# Antibody substitutions against Dyella rubredoxin

The target, rubredoxin from Dyella: MTPACADGVLCTCCGRLYEASKGCPSIGIPAGTPWEDIPMNWRCPDCGAGRSSFESVEVIYQKAYCVLAEF

The starting Fv (H: heavy, L: light, each numbered sequentially; unprefixed residues are the target's): VH: QVHLVQSGSELKKPGASVKVSCKASGYLSTDSAMKWVRQAPGQGLEWMGWIFIKYAVPAYAQGFTGRFVFSLDTSVDTAFLEISSLKTEDTGIYYCATLVEVEVPGSPGKKEKVEVWGRGTLVTVSS VL: QSVLTQPPSASGTPGQSVNISCSGSSSNIGSQPVYWYQQLPGTAPKLLIYRDNERPSGVPDRFSGSKSDTSASLAISGLRSEDEADYYCATTDSSDYSQLFGGGTKLTVL

Predicted structure:
């Protein structure tokens, strides 16, 4: 079961999930802010990795399933 | 506050299987991942991979894509590591670790994440 | 492909300072956050430093981290006998999302 409706992105450095519905208000990103609207200088609140270290839940999910299924 | 309680030591023969549990005493943060780390006797730390908690999706480090399975039972806030077809080189201590939210002392309503580790599970594989 | 290289051992006397180095590459230390862990004998690792140079609550300020180009360093000032432990640097490889640990440094306090 692929969570096709998941719009989250994951920090590939620490596993932090960003969801637009929650935003990141403690550092000035209001709830409802789409990922594409996040400032380019924004960093993961947990580990400090830049935006380029985040990857969509769907891509992460596909890689995990493909690795196990390719045999 | 939040602790990761791992299951007890295991003594196994080559070819057997083992399942290590890692239970949170509170609840797991769904915006975090659970990491698994191996340490062979007298050796350093080796990252095995992680499982993303909200979606229960595992990702494995290279070298751990075969006999190793991460899983999660959120109804009891427990992560599992299963190792099949055990080999003597699988002997070591297996740790789980995750980020948990705690309140910042002296700042009501403010929270921070801290990284907590289980105490480790010794798995000994010996003929 | 990428490896984090630490000296296998370090030593110091109580009250002095020691630095533990960690060498990497542009795909890891040069572009990703660096962590440091302390592992006391017989215990699980404990996070000392994250975000290159930040300390979690409860970690004394005599532990400090720094990073320049593709290398990181853990500095421990005012050495105490309880600092005798193994120390690991860690970071992420930007190419495959894996985490890397350095080989570890055994610190002896004489």

Every structure and binding outcome here is computed, not measured.

## CDR-L1 and CDR-L3

Problem: Say we engineer L: glutamine 32 to asparagine. Is the prediction gain, loss or no real change in binding?

Solution: Gain. The shorter amide keeps the hydrogen bond to Ser53 and adds packing against Cys13, suggesting a closer fit. This design becomes the parent.

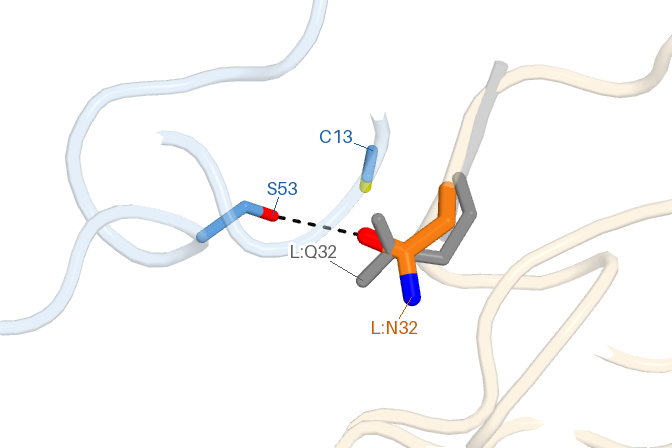
L: glutamine 32 to asparagine beside Cys13 and Ser53, with the old side chain gray, the new orange and target residues blue. In every panel, a dashed line is a polar contact in that particular model; some don't hold up in repeat predictions, and the text doesn't count them.

Problem: Does L: tyrosine 97 to leucine impair predicted binding?

Solution: No, it stays about level. Leucine still touches Thr12 but gives up Ile60 and the hydrogen bond to Glu55. New contacts from H:Leu99 and L:Thr92 may compensate. The parent stays.

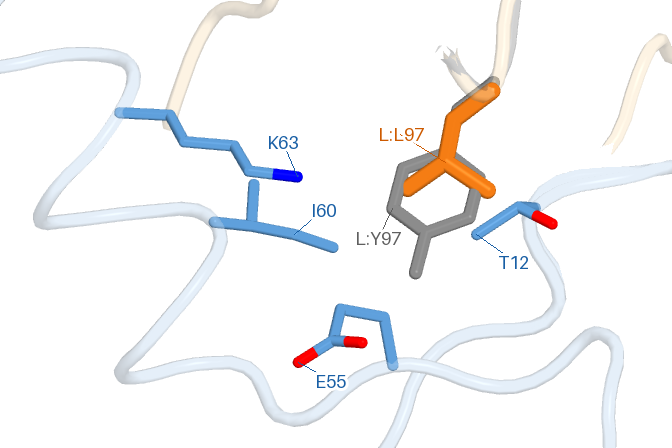
L: tyrosine 97 to leucine, with Thr12, Glu55 and Ile60.

## The heavy-chain loops and their light-chain neighbours

Problem: State whether H: aspartate 31 to glutamine is favourable or unfavourable for predicted binding.

Solution: Strongly unfavourable. Aspartate forms a salt bridge with Arg16 and a backbone hydrogen bond with Leu17. Neutral glutamine holds no lasting contact, so this pose probably relies on those links. The parent stays.

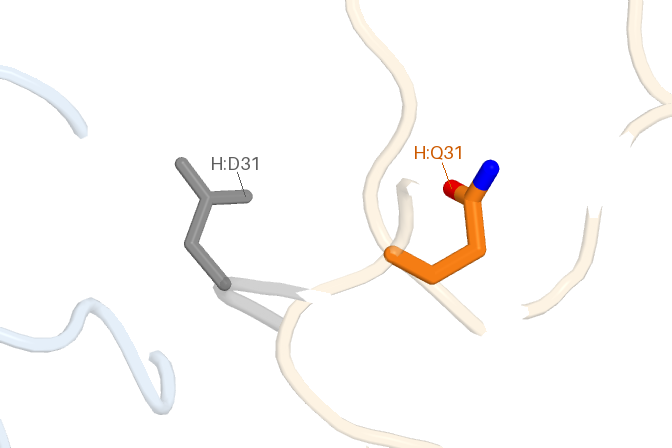
H: aspartate 31 to glutamine, with the old binder overlaid on the new pose.

Problem: Say we introduce H: alanine 33 to leucine. Predicted gain, loss or no real change?

Solution: Gain. Alanine only grazes Gly15, whereas leucine packs against Cys14 and Gly15. The pose shifts, bringing H:Trp50 onto Leu10 and Ile60 while H:Asp31 loses its salt bridge and backbone bond. Better hydrophobic packing apparently outweighs that loss. This becomes the parent.

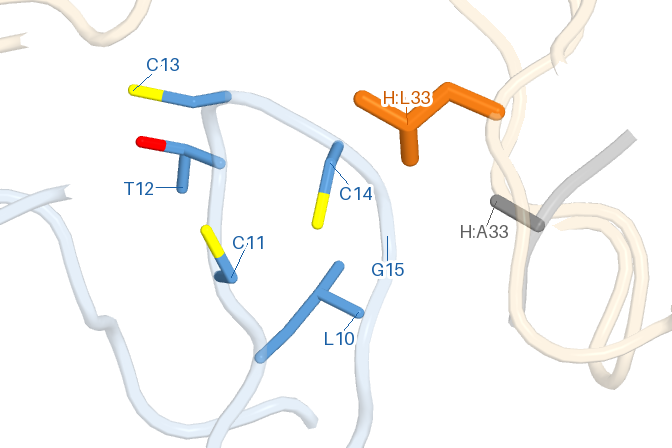
H: alanine 33 to leucine, with Leu10 through Gly15.

Problem: Do H: valine 57 to threonine, H: proline 58 to leucine and L: arginine 51 to tyrosine together impair predicted binding?

Solution: Yes, severely, and no reliable pose emerges. In the parent, valine covers Ile60 and Tyr61, proline covers Ala64 and Tyr65, and arginine bonds to the backbone of Pro45 and Asp46. Any of the three substitutions could be responsible. The parent stays.

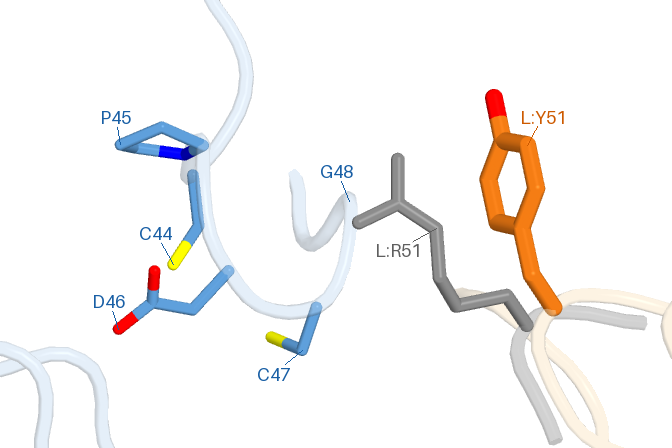
L: arginine 51 to tyrosine, overlaid on the earlier pose beside Cys44 through Gly48.

Problem: Is L: tyrosine 35 to isoleucine predicted to be favourable or unfavourable?

Solution: Unfavourable. Tyrosine only brushes Cys47, yet with isoleucine the binder docks differently, placing this residue against Phe71. The ring may support the original arrangement indirectly. The parent stays.

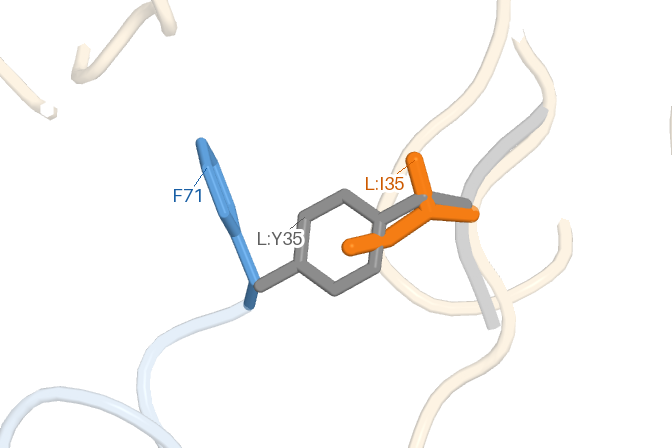
L: tyrosine 35 to isoleucine near Phe71, with the old binder overlaid on the new pose.

Problem: Suppose we make H: tryptophan 50 to isoleucine. Predicted gain, loss or no real change?

Solution: A large loss. Tryptophan spans Leu10, Thr12 and Ile60, a patch probably too broad for isoleucine. The pose shifts, isoleucine meets Met1 instead, and H:Pro58 leaves Ala64 and Tyr65. The parent stays.

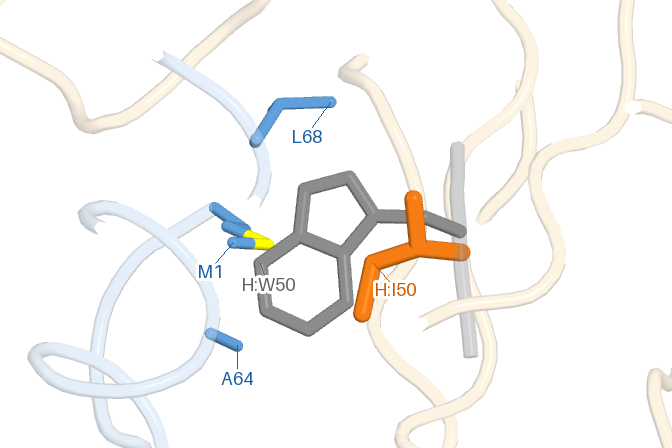
H: tryptophan 50 to isoleucine near Met1, Ala64 and Leu68, with the old binder overlaid on the new pose.

## Around Arg43 and Ser53

Problem: Does L: serine 31 to aspartate impair predicted binding?

Solution: No, it improves it. The backbone bonds to Arg43 and Gly50 persist, and the carboxylate adds a salt bridge with Arg43. That charge pairing likely outweighs two hydrogen bonds lost elsewhere. This becomes the parent.

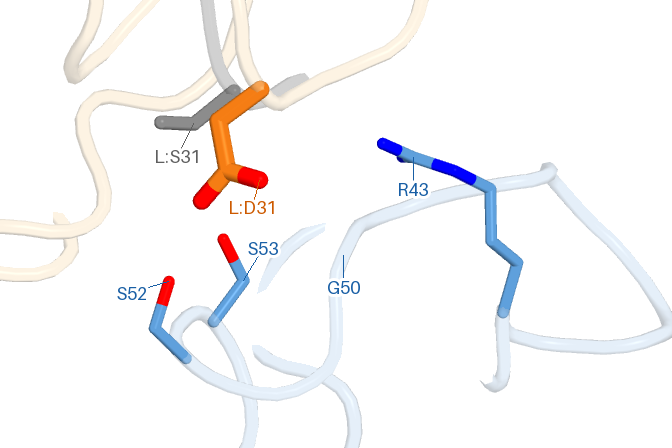
L: serine 31 to aspartate, with Arg43, Gly50, Ser52 and Ser53.

Problem: State whether combining H: phenylalanine 52 to tyrosine, L: aspartate 31 to serine and L: asparagine 32 to aspartate is favourable for predicted binding.

Solution: Unfavourable. Serine forfeits the Arg43 salt bridge, L:Asp32 lacks asparagine's bond to the Gly50 backbone, and H:Tyr52 loses Leu17. Undoing the previous gain probably contributes, though the effects cannot be separated. The parent stays.

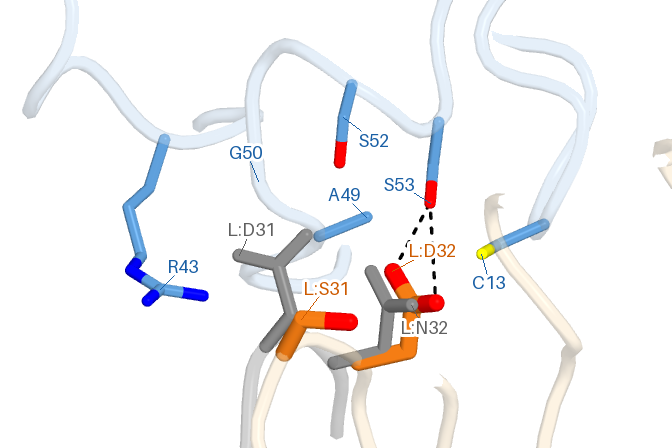
L: aspartate 31 to serine and L: asparagine 32 to aspartate, with Arg43, Gly50 and Ser53.

## Around the cysteine loops

Problem: Say we engineer H: serine 32 to asparagine, H: leucine 99 to phenylalanine and L: tyrosine 97 to histidine. Predicted gain, loss or no real change?

Solution: Gain. H:Asn32 forms a backbone bond with Gly15, which serine only skimmed, and H:Phe99 keeps the Cys14 contact. L:His97 retains tyrosine's packing but hydrogen-bonds to the Ser52 backbone instead of Glu55. No single substitution can claim the credit, and all three enter the parent.

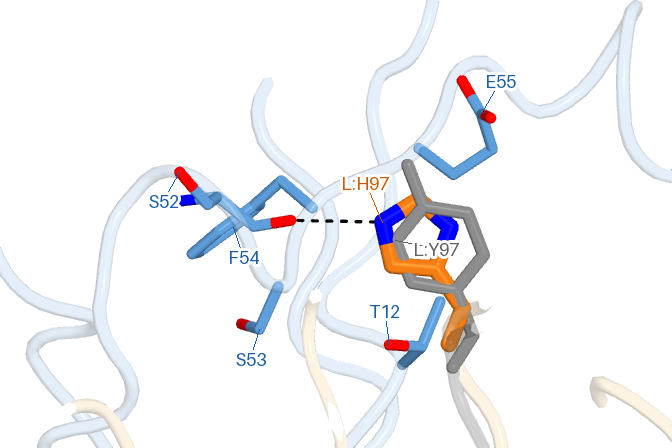
L: tyrosine 97 to histidine, with Thr12, Ser52, Ser53 and Glu55.

Problem: Do H: leucine 33 to histidine, H: tyrosine 55 to methionine and L: histidine 97 to leucine impair predicted binding?

Solution: Yes. H:His33 adds hydrogen bonds along Thr12 to Cys14, and H:Met55 trades Ala4 for Leu10 and Leu17. However, L:Leu97 cannot bond to Ser52, and H:Trp50 loses Leu10 and Ile60. The new polar contacts may not repay the disturbed packing. The parent stays.

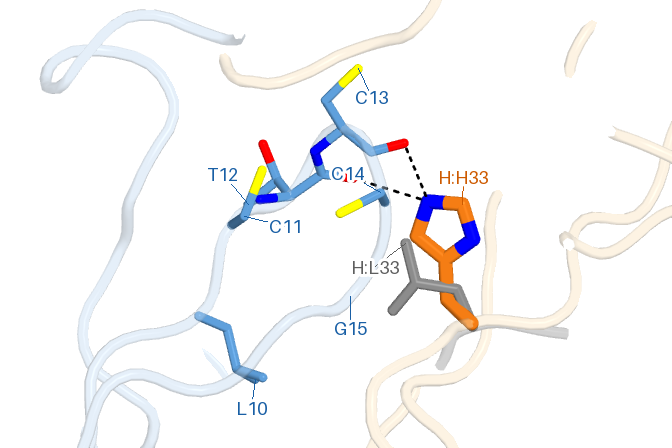
H: leucine 33 to histidine, with Leu10 through Gly15.

Problem: Is L: arginine 51 to lysine favourable or unfavourable for predicted binding?

Solution: Neither; it looks neutral. Lysine keeps the positive charge and the packing on Cys47 but drops the bonds to the Asp46 and Cys47 backbone, which therefore seem dispensable. The parent stays.

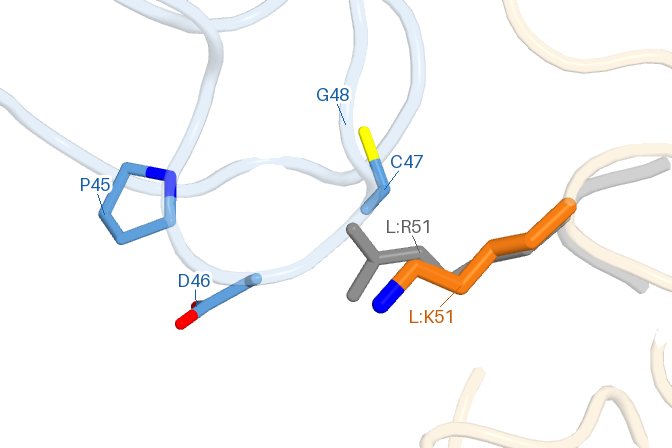
L: arginine 51 to lysine, with Pro45 through Gly48.

Problem: Suppose we combine H: aspartate 31 to serine, H: alanine 59 to valine and L: proline 33 to leucine. Predicted gain, loss or no real change?

Solution: A large loss, with no dependable pose. The two heavy-chain residues make only glancing contacts in the parent, while proline nestles against Cys13, Cys47 and Ala49. Losing that compact ring is a plausible but unproven cause. The parent stays.

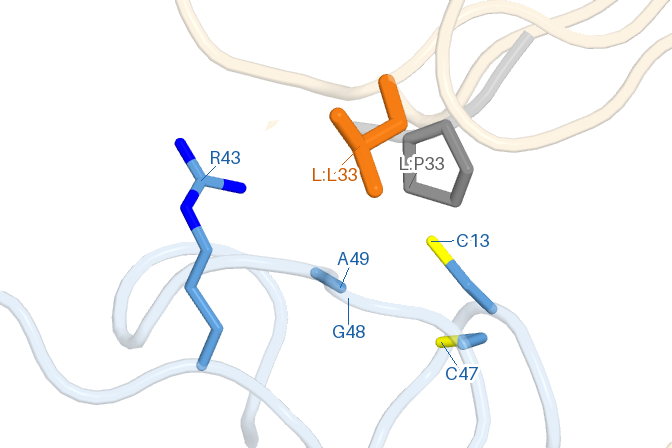
L: proline 33 to leucine, with Cys13, Cys47 and Ala49.

Problem: Does L: tyrosine 35 to phenylalanine impair predicted binding?

Solution: No, it is left intact. Both rings pack against Cys13. Given the earlier isoleucine result, the ring seems to matter more than the hydroxyl. The parent stays.

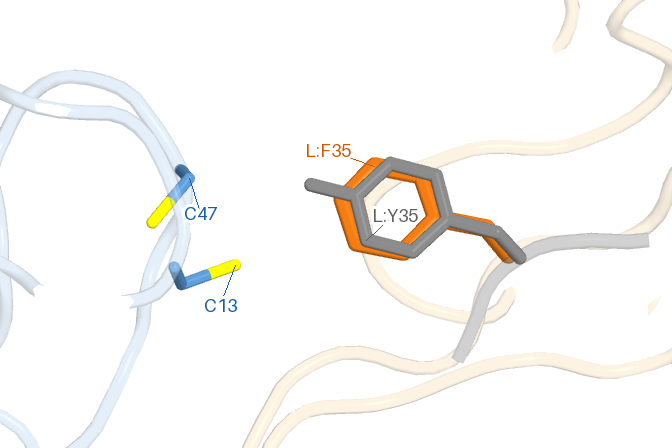
L: tyrosine 35 to phenylalanine, with Cys13 and Cys47.

Problem: State whether L: asparagine 32 to glutamine, L: threonine 92 to leucine and L: glutamine 99 to methionine are jointly favourable for predicted binding.

Solution: Unfavourable. L:Gln32 adds a bond to Ser52 and L:Leu92 still touches Cys13, but methionine cannot replace glutamine's bonds to the Thr12 and Cys13 backbone. L:Pro33 also slips off Cys13 and Cys47. These losses may explain the decline, and the parent stays.

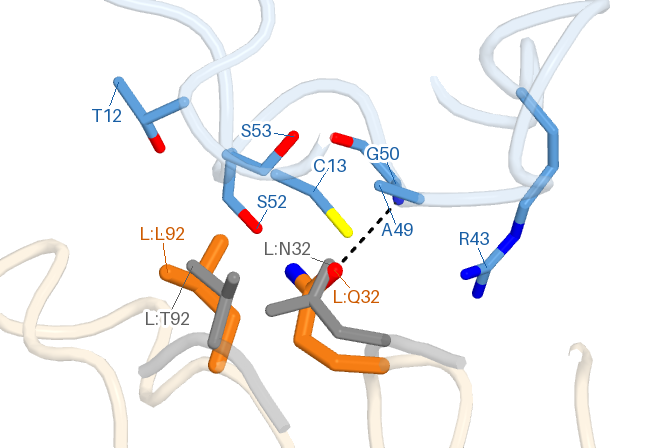
L: asparagine 32 to glutamine and L: threonine 92 to leucine, with Cys13, Gly50 and Ser52.

## CDR-H1 and CDR-H2

Problem: Say we introduce H: aspartate 31 to asparagine, H: phenylalanine 52 to isoleucine and H: tyrosine 55 to histidine. Predicted gain, loss or no real change?

Solution: A large loss. H:Asn31 loses aspartate's faint contacts, and H:Ile52 trades Leu17 for Val57 and Ile60. H:His55 keeps Val57 but abandons Pro3, Ala4 and Cys5. Reduced aromatic coverage may be the cost, although no substitution is isolated. The parent stays.

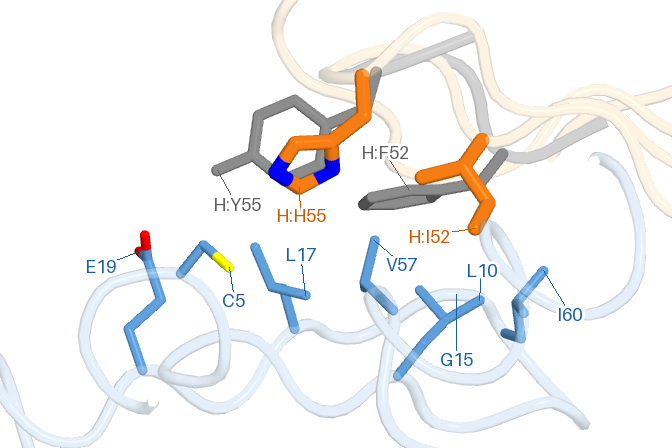
H: tyrosine 55 to histidine and H: phenylalanine 52 to isoleucine, with Cys5, Leu10, Leu17 and Val57.

Problem: Does H: leucine 33 to isoleucine impair predicted binding?

Solution: No, it is essentially unchanged. Isoleucine keeps Cys14 but loses Gly15, while H:Lys113 gains bonds to the Cys14 and Asp46 backbone. Either aliphatic shape seems acceptable. The parent stays.

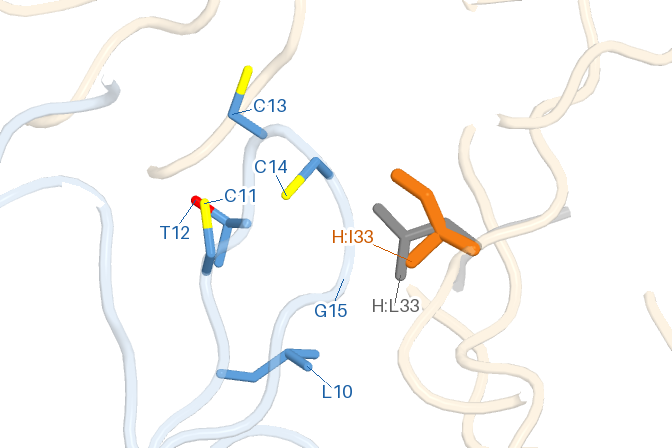
H: leucine 33 to isoleucine, with Leu10 through Gly15.

## What this target wants

The best design carries H:Asn32, H:Leu33, H:Phe99, L:Asp31, L:Asn32 and L:His97. It has a confidently modelled interface and is predicted to bind far better than the start.

Its sequence: VH: QVHLVQSGSELKKPGASVKVSCKASGYLSTDNLMKWVRQAPGQGLEWMGWIFIKYAVPAYAQGFTGRFVFSLDTSVDTAFLEISSLKTEDTGIYYCATFVEVEVPGSPGKKEKVEVWGRGTLVTVSS VL: QSVLTQPPSASGTPGQSVNISCSGSSSNIGDNPVYWYQQLPGTAPKLLIYRDNERPSGVPDRFSGSKSDTSASLAISGLRSEDEADYYCATTDSSDHSQLFGGGTKLTVL

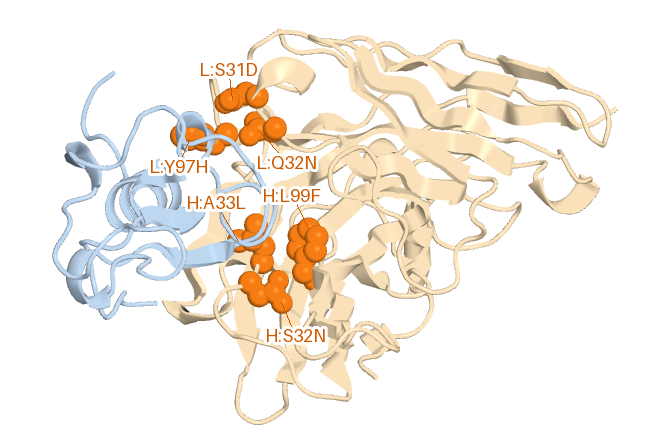
The final complex, with the target pale blue, the binder pale orange and changed side chains as orange spheres.

The predictions favour hydrophobic cover from the heavy chain: tryptophan at H:50 over Leu10, Thr12 and Ile60, and leucine or isoleucine at H:33 against Cys14. From the light chain they favour aspartate at L:31 facing Arg43, asparagine at L:32 and an aromatic ring at L:35. Arginine and lysine serve about equally at L:51.

H:Phe52, H:Tyr55, H:Val57, H:Pro58, L:Pro33 and L:Gln99 also carry the modelled interface and look worth keeping, though they are only changed in combinations. The predictions argue against shrinking H:Trp50, removing the L:35 ring or replacing H:Asp31, since every design lacking that aspartate fares far worse, even after its salt bridge has gone.